Tuning a minibinder against a HepT-like protein

The target is a HepT-like domain-containing protein from Clostridia, possibly just one domain of it: MSPDLMVMEARIRKELSQLQKLEKELAGILKAGETKMESVRLRAYASILHDFYSGIEKIFITIAREIDQSIPTGEGWHRQLLEQMTLDLPTKRPAVIDAKFAAQLQEYLSFRHRFRNLYGYELQWLKMEDLVKNMGPVLKDFKIYIEKFLGVLSDIMK

The starting binder is a helical design of 91 residues: MRRLSKAEAAALERKLDRKIFGIAWPYYLEFRAAGLEDDPEAKRLTSKGYRRMRRLLAELSPEEFLRVIDEVDRKYMRRVERIIRRARRRR

The two are predicted to dock like this:
């Protein structure tokens, strides 16, 4: 693998490590039980969900910068970047994720957008419950997609 | 020919590396479409194509490389097609 792509892989793996720490933090908060104020727990969850998508997005930005050489700009660029990761780019790289998984990630992106425009006391468990409960499984799947993508690159360049 | 700065030489190397990968990864796409994504022969051919183009890049001027790369690509694509046809007959 070329030196530039080796650095890219190292950066991606560092960010995957950060996402793993985030999942550990979430699991700890879920285990802490019901003795804490619900508002405090909801703010912790919302912050974790925000950081979760932001970490995934950093990985996508790294791929777009280093391989695609094209990062979306303008209105809606966050969604365009997510869509870009579902595409086979004929002269550059295979798809990183499929459209079905991108739809799952879109829910986290949509939450991050709403969270930036809310006061903490406006947070509602009912609207966050599935995101919180599914974050671990989604991260597990995301790691599988990334390992497959990096494996395809490595196998071609071997 | 004008001498490249350190930054210009690094940028050119990255551009040419991406070009070679851009030629070779479609061989993987063809194999994936044929259900041969994990086939050892398919994977070996794709890697051989990439390495061949890397060697040519190291041995040839950029002008010579660009002149020959299309023919090299066509030869490897024909081999890709033969592997796919062979696999279809076994089914």
């Amino acid at each position: 693998m070329s030196p530039d792509l080796m650095v890219m892989e190292a950066r991606i793996r560092k960010e995957l490590s950060q996402l793993q720490k985030l999942e550990k933090e979430l699991a700890g908060i879920l285990k802490a039980g019901e003795t804490k104020m619900e508002s405090v727990r909801l703010r912790a969850y919302a912050s974790i969900l925000h950081d979760f998508y932001s970490g995934i997005e950093k990985i996508f930005i790294t791929i777009a910068r280093e391989i695609d050489q094209s990062i979306p700009t303008g209105e809606g660029w966050h969604r365009q970047l997510l869509e870009q990761m579902t595409l086979d780019l004929p002269t550059k790289r295979p798809a990183v994720i499929d459209a079905k998984f991108a739809a799952q990630l879109q829910e986290y992106l949509s939450f991050r957008h709403r969270f930036r425009n809310l006061y903490g006391y406006e947070l509602q468990w009912l609207k966050m419950e599935d995101l919180v409960k599914n974050m671990g499984p989604v991260l597990k799947d995301f790691k599988i997609y990334i390992e497959k993508f990096l494996g395809v690159l490595s196998d071609i360049m071997k | 020919m004008r001498r490249l700065s350190k930054a210009e030489a690094a940028a050119l190397e990255r551009k040419l590396d991406r070009k070679i990968f851009g030629i070779a990864w479609p061989y993987y796409l063809e194999f994936r479409a044929a259900g041969l994504e994990d086939d050892p022969e398919a994977k070996r051919l794709t890697s051989k194509g990439y390495r061949r183009m890397r060697r040519l890049l190291a041995e040839l001027s950029p002008e010579e490389f660009l002149r020959v790369i299309d023919e090299v690509d066509r030869k490897y694509m024909r081999r890709v097609e033969r592997i796919i046809r062979r696999a279809r007959r076994r089914r």

The site spans the target's loop from D88 to P94, its last helix and tail from K148 to K158, and a patch around D4 and Q69. The binder faces it with its first two helices and the loop between them. All structures and effects here come from computer prediction, with nothing measured. Each round makes substitutions in the baseline, the best binder so far.

1. Q: Is predicted binding better after R18->N + L29->E + R32->K? In the first helix, R18 hydrogen-bonds to target Q69, L29 grazes target D88, and R32 forms a salt bridge with that aspartate. A: No, it's far worse, and the complex cannot be modelled reliably. A glutamate near D88 could be repelled, though any of the three might be responsible.

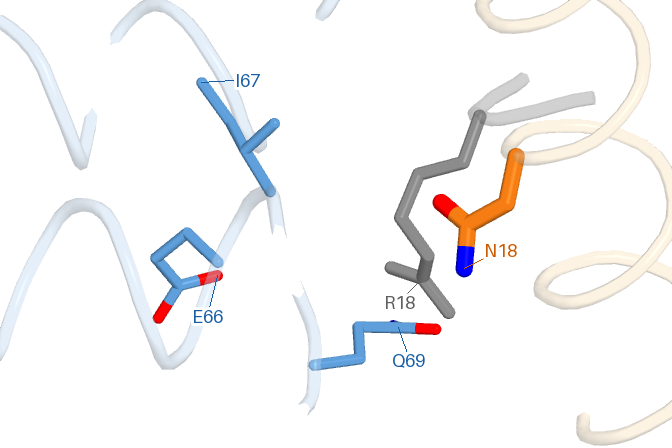
R18->N near target E66, I67 and Q69, with the old side chain gray, the new one orange and target residues blue. The close-ups each come from a single predicted structure, whose polar contacts are dashed; a bond that most other predictions lack is treated as absent in the text.

2. Q: If built, would A9->R + D17->E + E81->K + R86->A beat the baseline? D17 brushes target S2, and the others make no lasting contact. A: Most likely, yes, and it becomes the baseline. E17 still only brushes S2 and the rest stay clear, so the contacts don't explain the predicted gain.

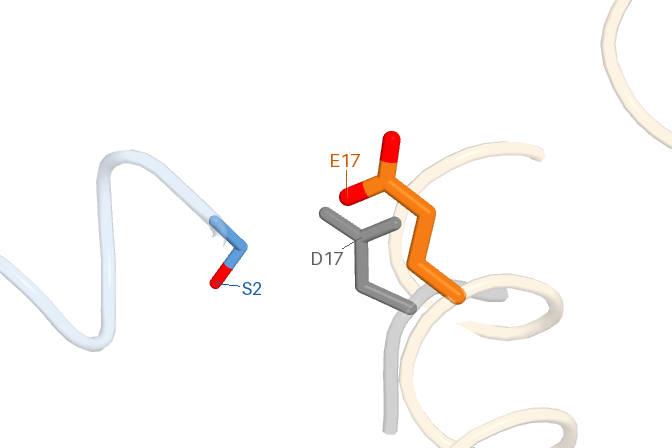
D17->E beside target S2.

3. Q: Is the R51->K variant predicted to bind more tightly? R51, in the second helix, hydrogen-bonds to the backbone of target K158. A: No, less tightly. Lysine keeps that bond and rests against K158, while binder Y28 shifts from target I156 to P94. The cause is unclear, but keeping the positive charge is apparently not enough.

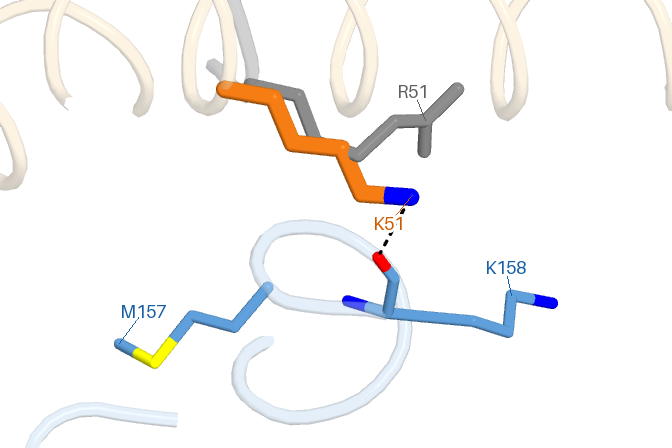
R51->K with target M157 and K158.

4. Q: Is predicted binding better after G22->S + S47->F + Y50->L + R51->H? G22 skims target P90 and T91. S47 sits lightly against the target's tail, Y50 lies on its I156 and M157, and R51 bonds to its K158 backbone. A: No, it's much worse, with no dependable bound structure. Changing three neighbors together may spoil the fit around the tail.

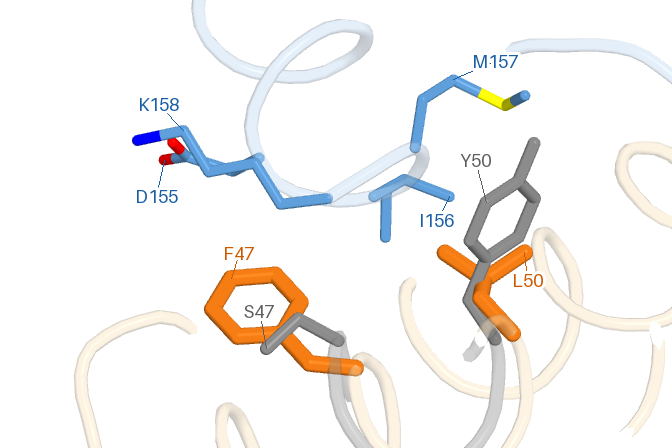
S47->F + Y50->L facing target D155 through K158.

5. Q: Would R18->E + P26->T + R32->Q outdo the baseline at binding? R18 now pairs with target D4 and leans on Q69, P26 grazes target P90, and R32 pairs with target D88. A: Probably not; it would fall short. E18 finds a salt bridge with target K92, but T26 and Q32 engage nothing, and binder W25 loses its hold on target L89 and K92. The new charge pair seems too little to offset the losses.

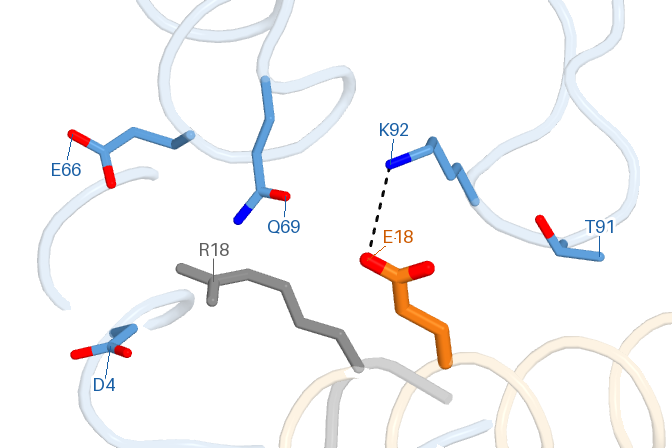
R18->E among target D4, E66, Q69, T91 and K92.

6. Q: Does E37->H tighten binding in the model? E37, in the loop after the first helix, forms a salt bridge with target K148. A: No, it loosens it. Histidine makes no lasting contact, and binder W25 loses its hydrogen bond to target L89. A mostly neutral ring is presumably a poor partner for lysine.

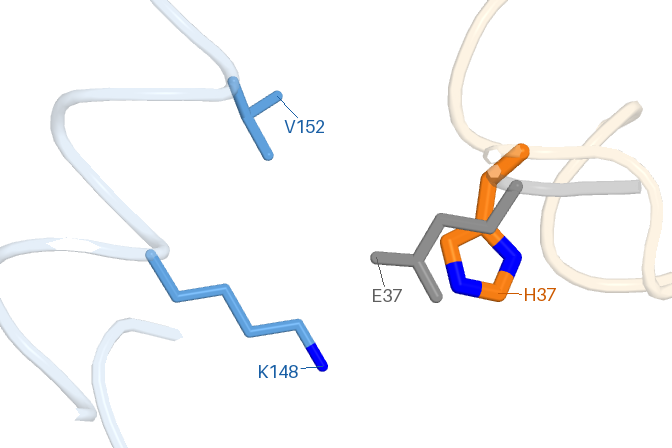
E37->H near target K148 and V152.

7. Q: Is predicted binding better after R32->Q + G49->A + R54->M? R32 pairs with target D88. In the second helix, G49 is clear of the target and R54 just reaches target S2. A: No, it's far worse, and the binder finds no convincing placement. Losing the charge opposite D88 is a plausible cause, but R32 has not been changed alone.

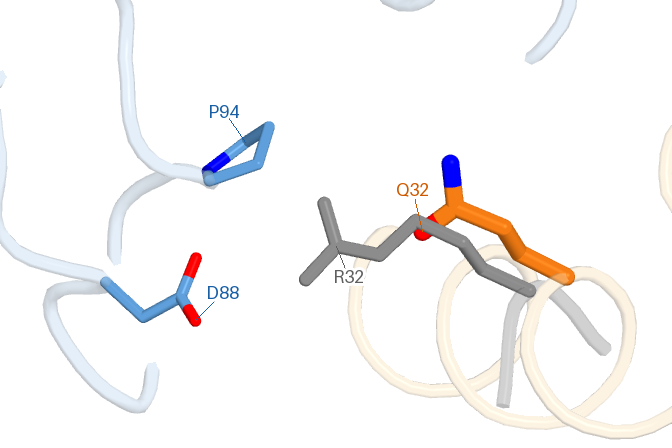
R32->Q with target D88 and P94.

8. Q: If built, would E37->Q beat the baseline? This again replaces the partner of target K148. A: Probably not; it would fall far short. Q37 loses touch with the target, although binder W25 picks up target T91. Glutamine has nearly glutamate's shape without its charge, so this round and round 6 suggest that the charge is what matters.

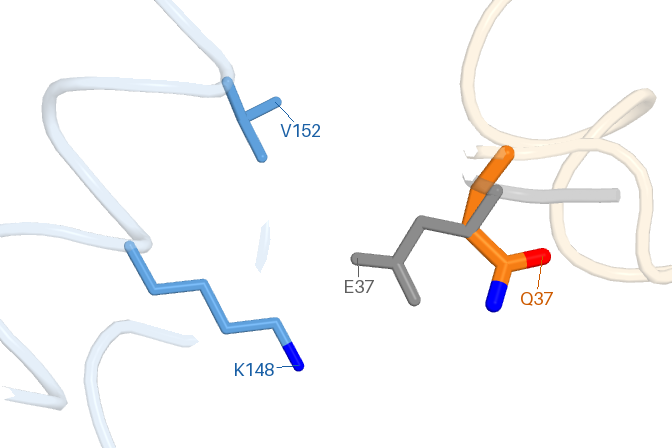
E37->Q near target K148 and V152.

9. Q: Is the W25->I variant predicted to bind more tightly? W25, in the first helix, spreads over most of the target's D88 to P94 loop and hydrogen-bonds to the backbone of L89 and P90. A: Yes, more tightly, and I25 is carried forward. It gives up those bonds but still touches target P90, K92 and R93. Binder P26, Y28 and L29 gain contact with target P90, P94 and D88 respectively, while binder F21 leaves target K92. The smaller nonpolar side chain may let its neighbors settle against the loop.

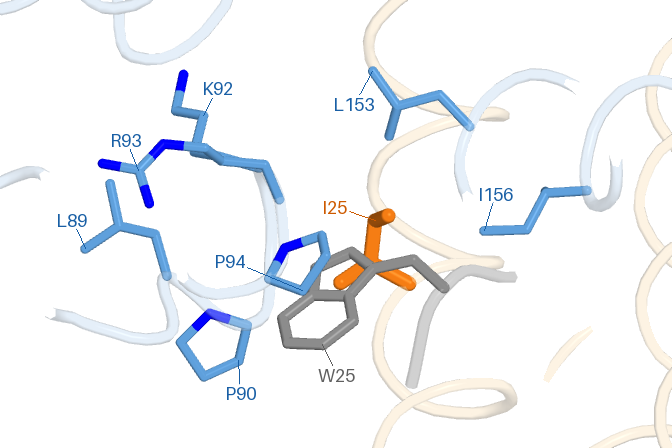
W25->I with target L89, P90, K92, R93, P94, L153 and I156.

10. Q: Is predicted binding better after R14->M + R18->H + F21->M + E37->L? R14 grazes target D4, R18 leans on target Q69, F21 covers target L153, I156 and M157, and E37 pairs with target K148. A: No, it's much worse. M14 rests on D4, but H18 makes only glancing contacts, M21 misses L153, and L37 disengages. Binder K43 also loses its salt bridge with target D155. Removing the charge at 37 probably contributes, given rounds 6 and 8.

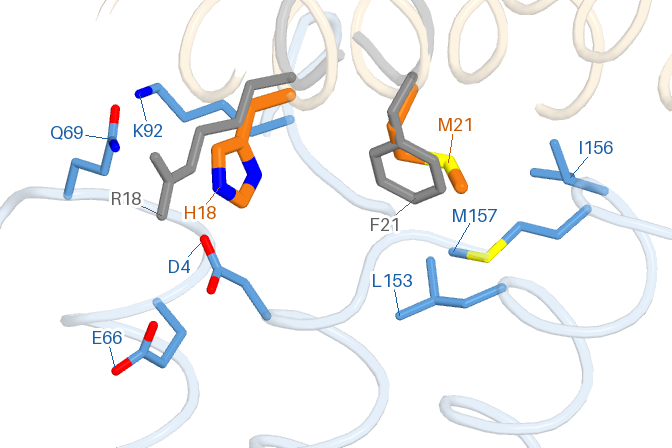
F21->M + R18->H with target D4, E66, Q69, K92, L153, I156 and M157.

11. Q: Would G22->T + I25->M + S47->W + R51->D outdo the baseline at binding? G22 and I25 face the target loop around P90, while S47 and R51 hydrogen-bond to the backbone of target K158. A: Probably not; it would trail badly, and no trustworthy complex emerges. Tryptophan may crowd the tail, and aspartate cannot donate the bond that arginine did, but neither effect is isolated.

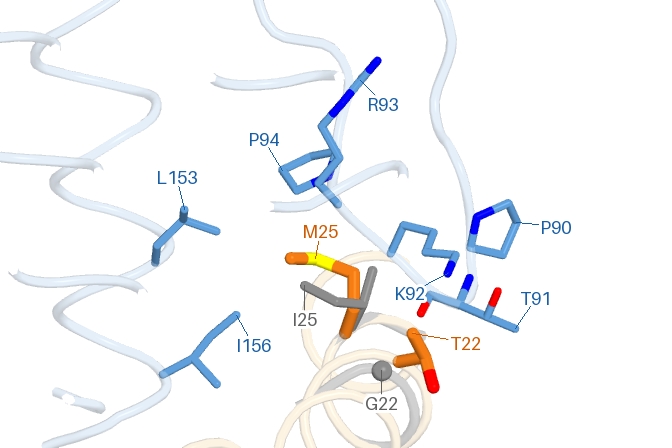
I25->M + G22->T overlaid on the baseline's pose, near target P90 through P94, L153 and I156.

12. Q: Does I25->V + L29->F + S47->D + R51->H tighten binding in the model? I25 touches target P90, K92 and R93, L29 touches target D88, P90 and P94, and S47 and R51 hold the target's tail. A: No, it comes out far weaker, with no reliable docking. Both the loop and tail contacts are altered, so this says little about valine itself.

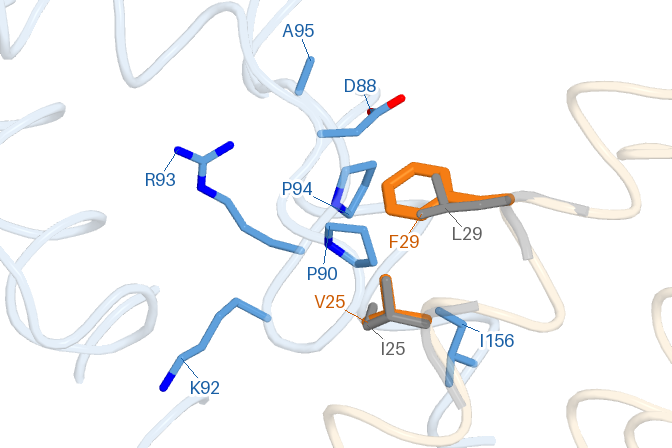
I25->V + L29->F overlaid on the baseline's pose, near target D88, P90, K92 through A95, and I156.

13. Q: Is predicted binding better after R3->G + K15->E + G49->A + L66->I? None of these residues stays in touch with the target. A: No, it's about the same, and the baseline stands. The replacements make no contact either. G49->A is tolerated here, which points to R32->Q or R54->M as the likelier trouble in round 7.

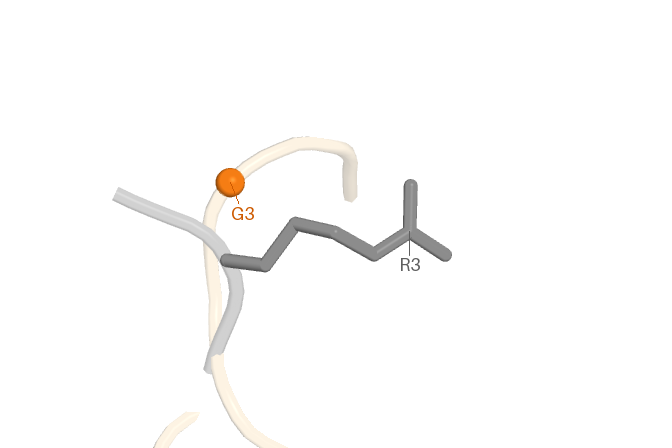
R3->G, with no target residue near enough to draw.

14. Q: If built, would I25->F + P26->V + T46->I + Y50->M beat the baseline? I25 and P26 meet the target loop around P90, T46 lies on target I156, and Y50 on target I156 and M157. A: Probably not; it would be far behind. I46 and M50 keep the old contacts, V26 only grazes target T91, and F25 spreads along the loop to target I156. Binder Y28 and L29 lose target P94 and D88, contacts gained in round 9, so a large ring at 25 may be holding its neighbors away.

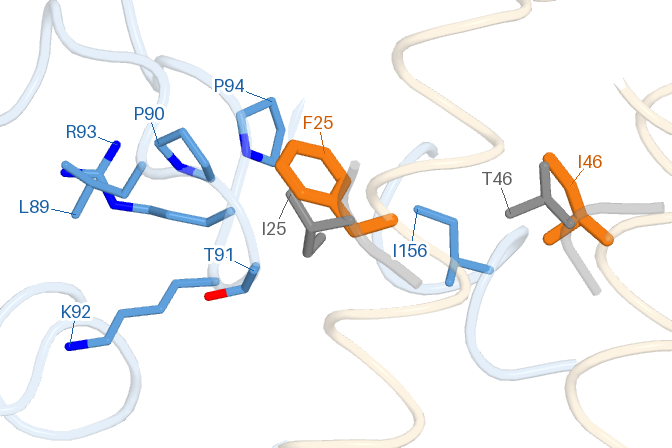
I25->F + T46->I with target L89 through P94 and I156.

15. Q: Is the K6->P + F21->L + P26->N variant predicted to bind more tightly? K6 is clear of the target, F21 covers target L153, I156 and M157, and P26 rests on target P90. A: Yes, more tightly, and it becomes the baseline. P6 stays clear, L21 keeps only M157, and N26 hydrogen-bonds to the backbone of target T91. Binder I25 reaches target I156, and binder R18 moves to target L5 and the E66 backbone, while contacts with P90 fade. The new hydrogen bonds may help, as may removing a mid-helix proline, but no one substitution can take the credit.

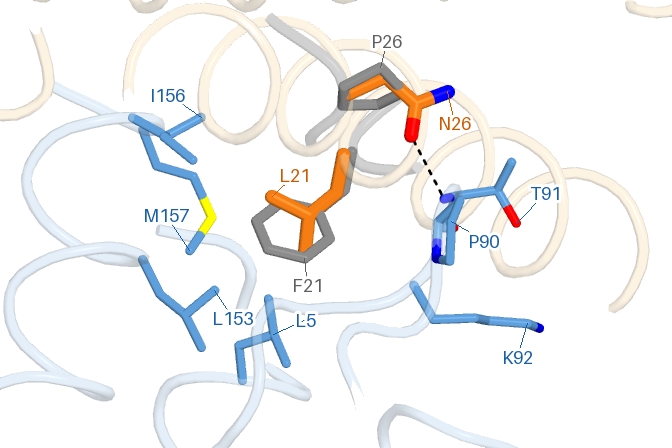
F21->L + P26->N with target L5, P90, T91, K92, L153, I156 and M157.

16. Q: Is predicted binding better after G22->D + Y28->L + S47->Y? G22 skims target T91 and K92, Y28 lies against target P94 and V152, and S47 bonds to the backbone of target I156 and K158. A: No, it's much worse, and the model cannot place the binder with confidence. Larger residues may not fit at 22 or 47, and leucine may not span the gap that tyrosine filled.

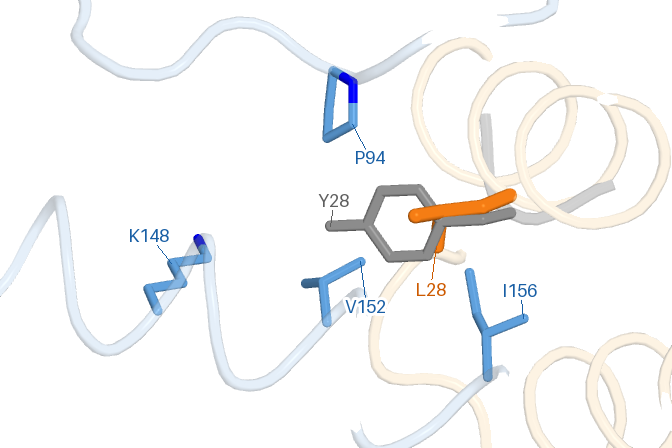
Y28->L near target P94, K148, V152 and I156.

17. Q: Would I25->D outdo the baseline at binding? I25 nestles against target K92, R93, P94 and I156. A: Probably not; it would fall far short, with no credible bound structure. The nearby lysine and arginine might seem to invite an acid, but this spot appears to need nonpolar packing, and burying a charge is costly.

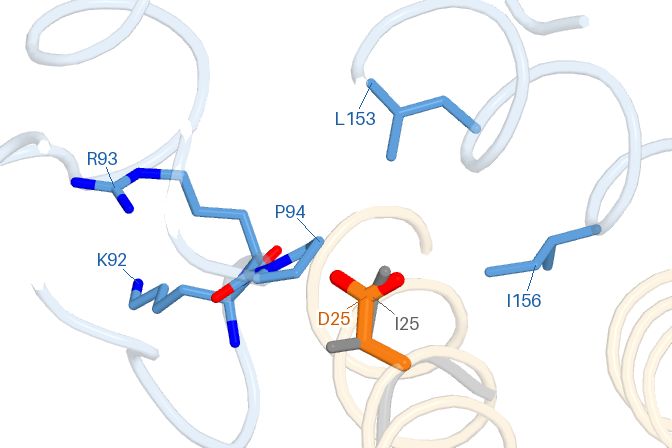
I25->D overlaid on the baseline's pose, near target K92, R93, P94, L153 and I156.

The best design comes from round 15 and carries A9->R + D17->E + E81->K + R86->A, then W25->I, then K6->P + F21->L + P26->N. Its interface is modelled with confidence, and it is predicted to bind far better than the start: MRRLSPAERAALERKLERKILGIAINYYLEFRAAGLEDDPEAKRLTSKGYRRMRRLLAELSPEEFLRVIDEVDRKYMRRVKRIIRAARRRR

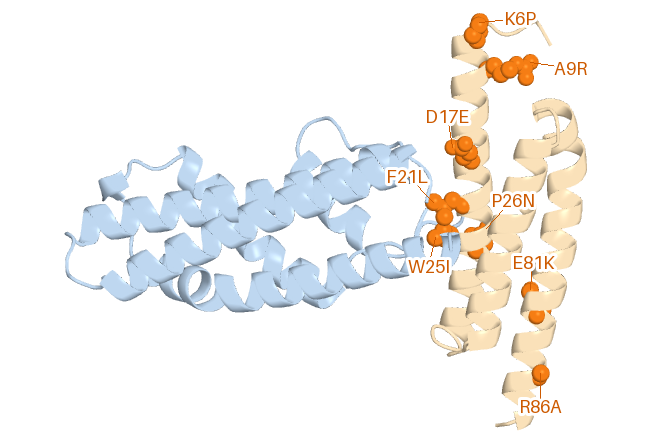
The final complex, with the target pale blue, the binder pale orange and side chains that differ from the start as orange spheres.

So what does this target want? The predictions favor a compact nonpolar side chain at binder position 25, between the target's loop and I156. On its own, isoleucine beats tryptophan there and aspartate does far worse. They also favor glutamate at 37, opposite target K148, and arginine over lysine at 51, by the target's tail.

The remaining positions were changed only in groups or not at all, so the advice is softer. The favored design covers target P94, V152, I156 and M157 with L21, Y28, L29, T46 and Y50. It offers hydrogen bonds to the target's backbone from R18, N26 and S47, and meets target D88 and D155 with positive R32 and K43. The predictions argue against removing the charge at 37 or adding one at 25 and, more tentatively, against changing R32 or enlarging G22 and S47.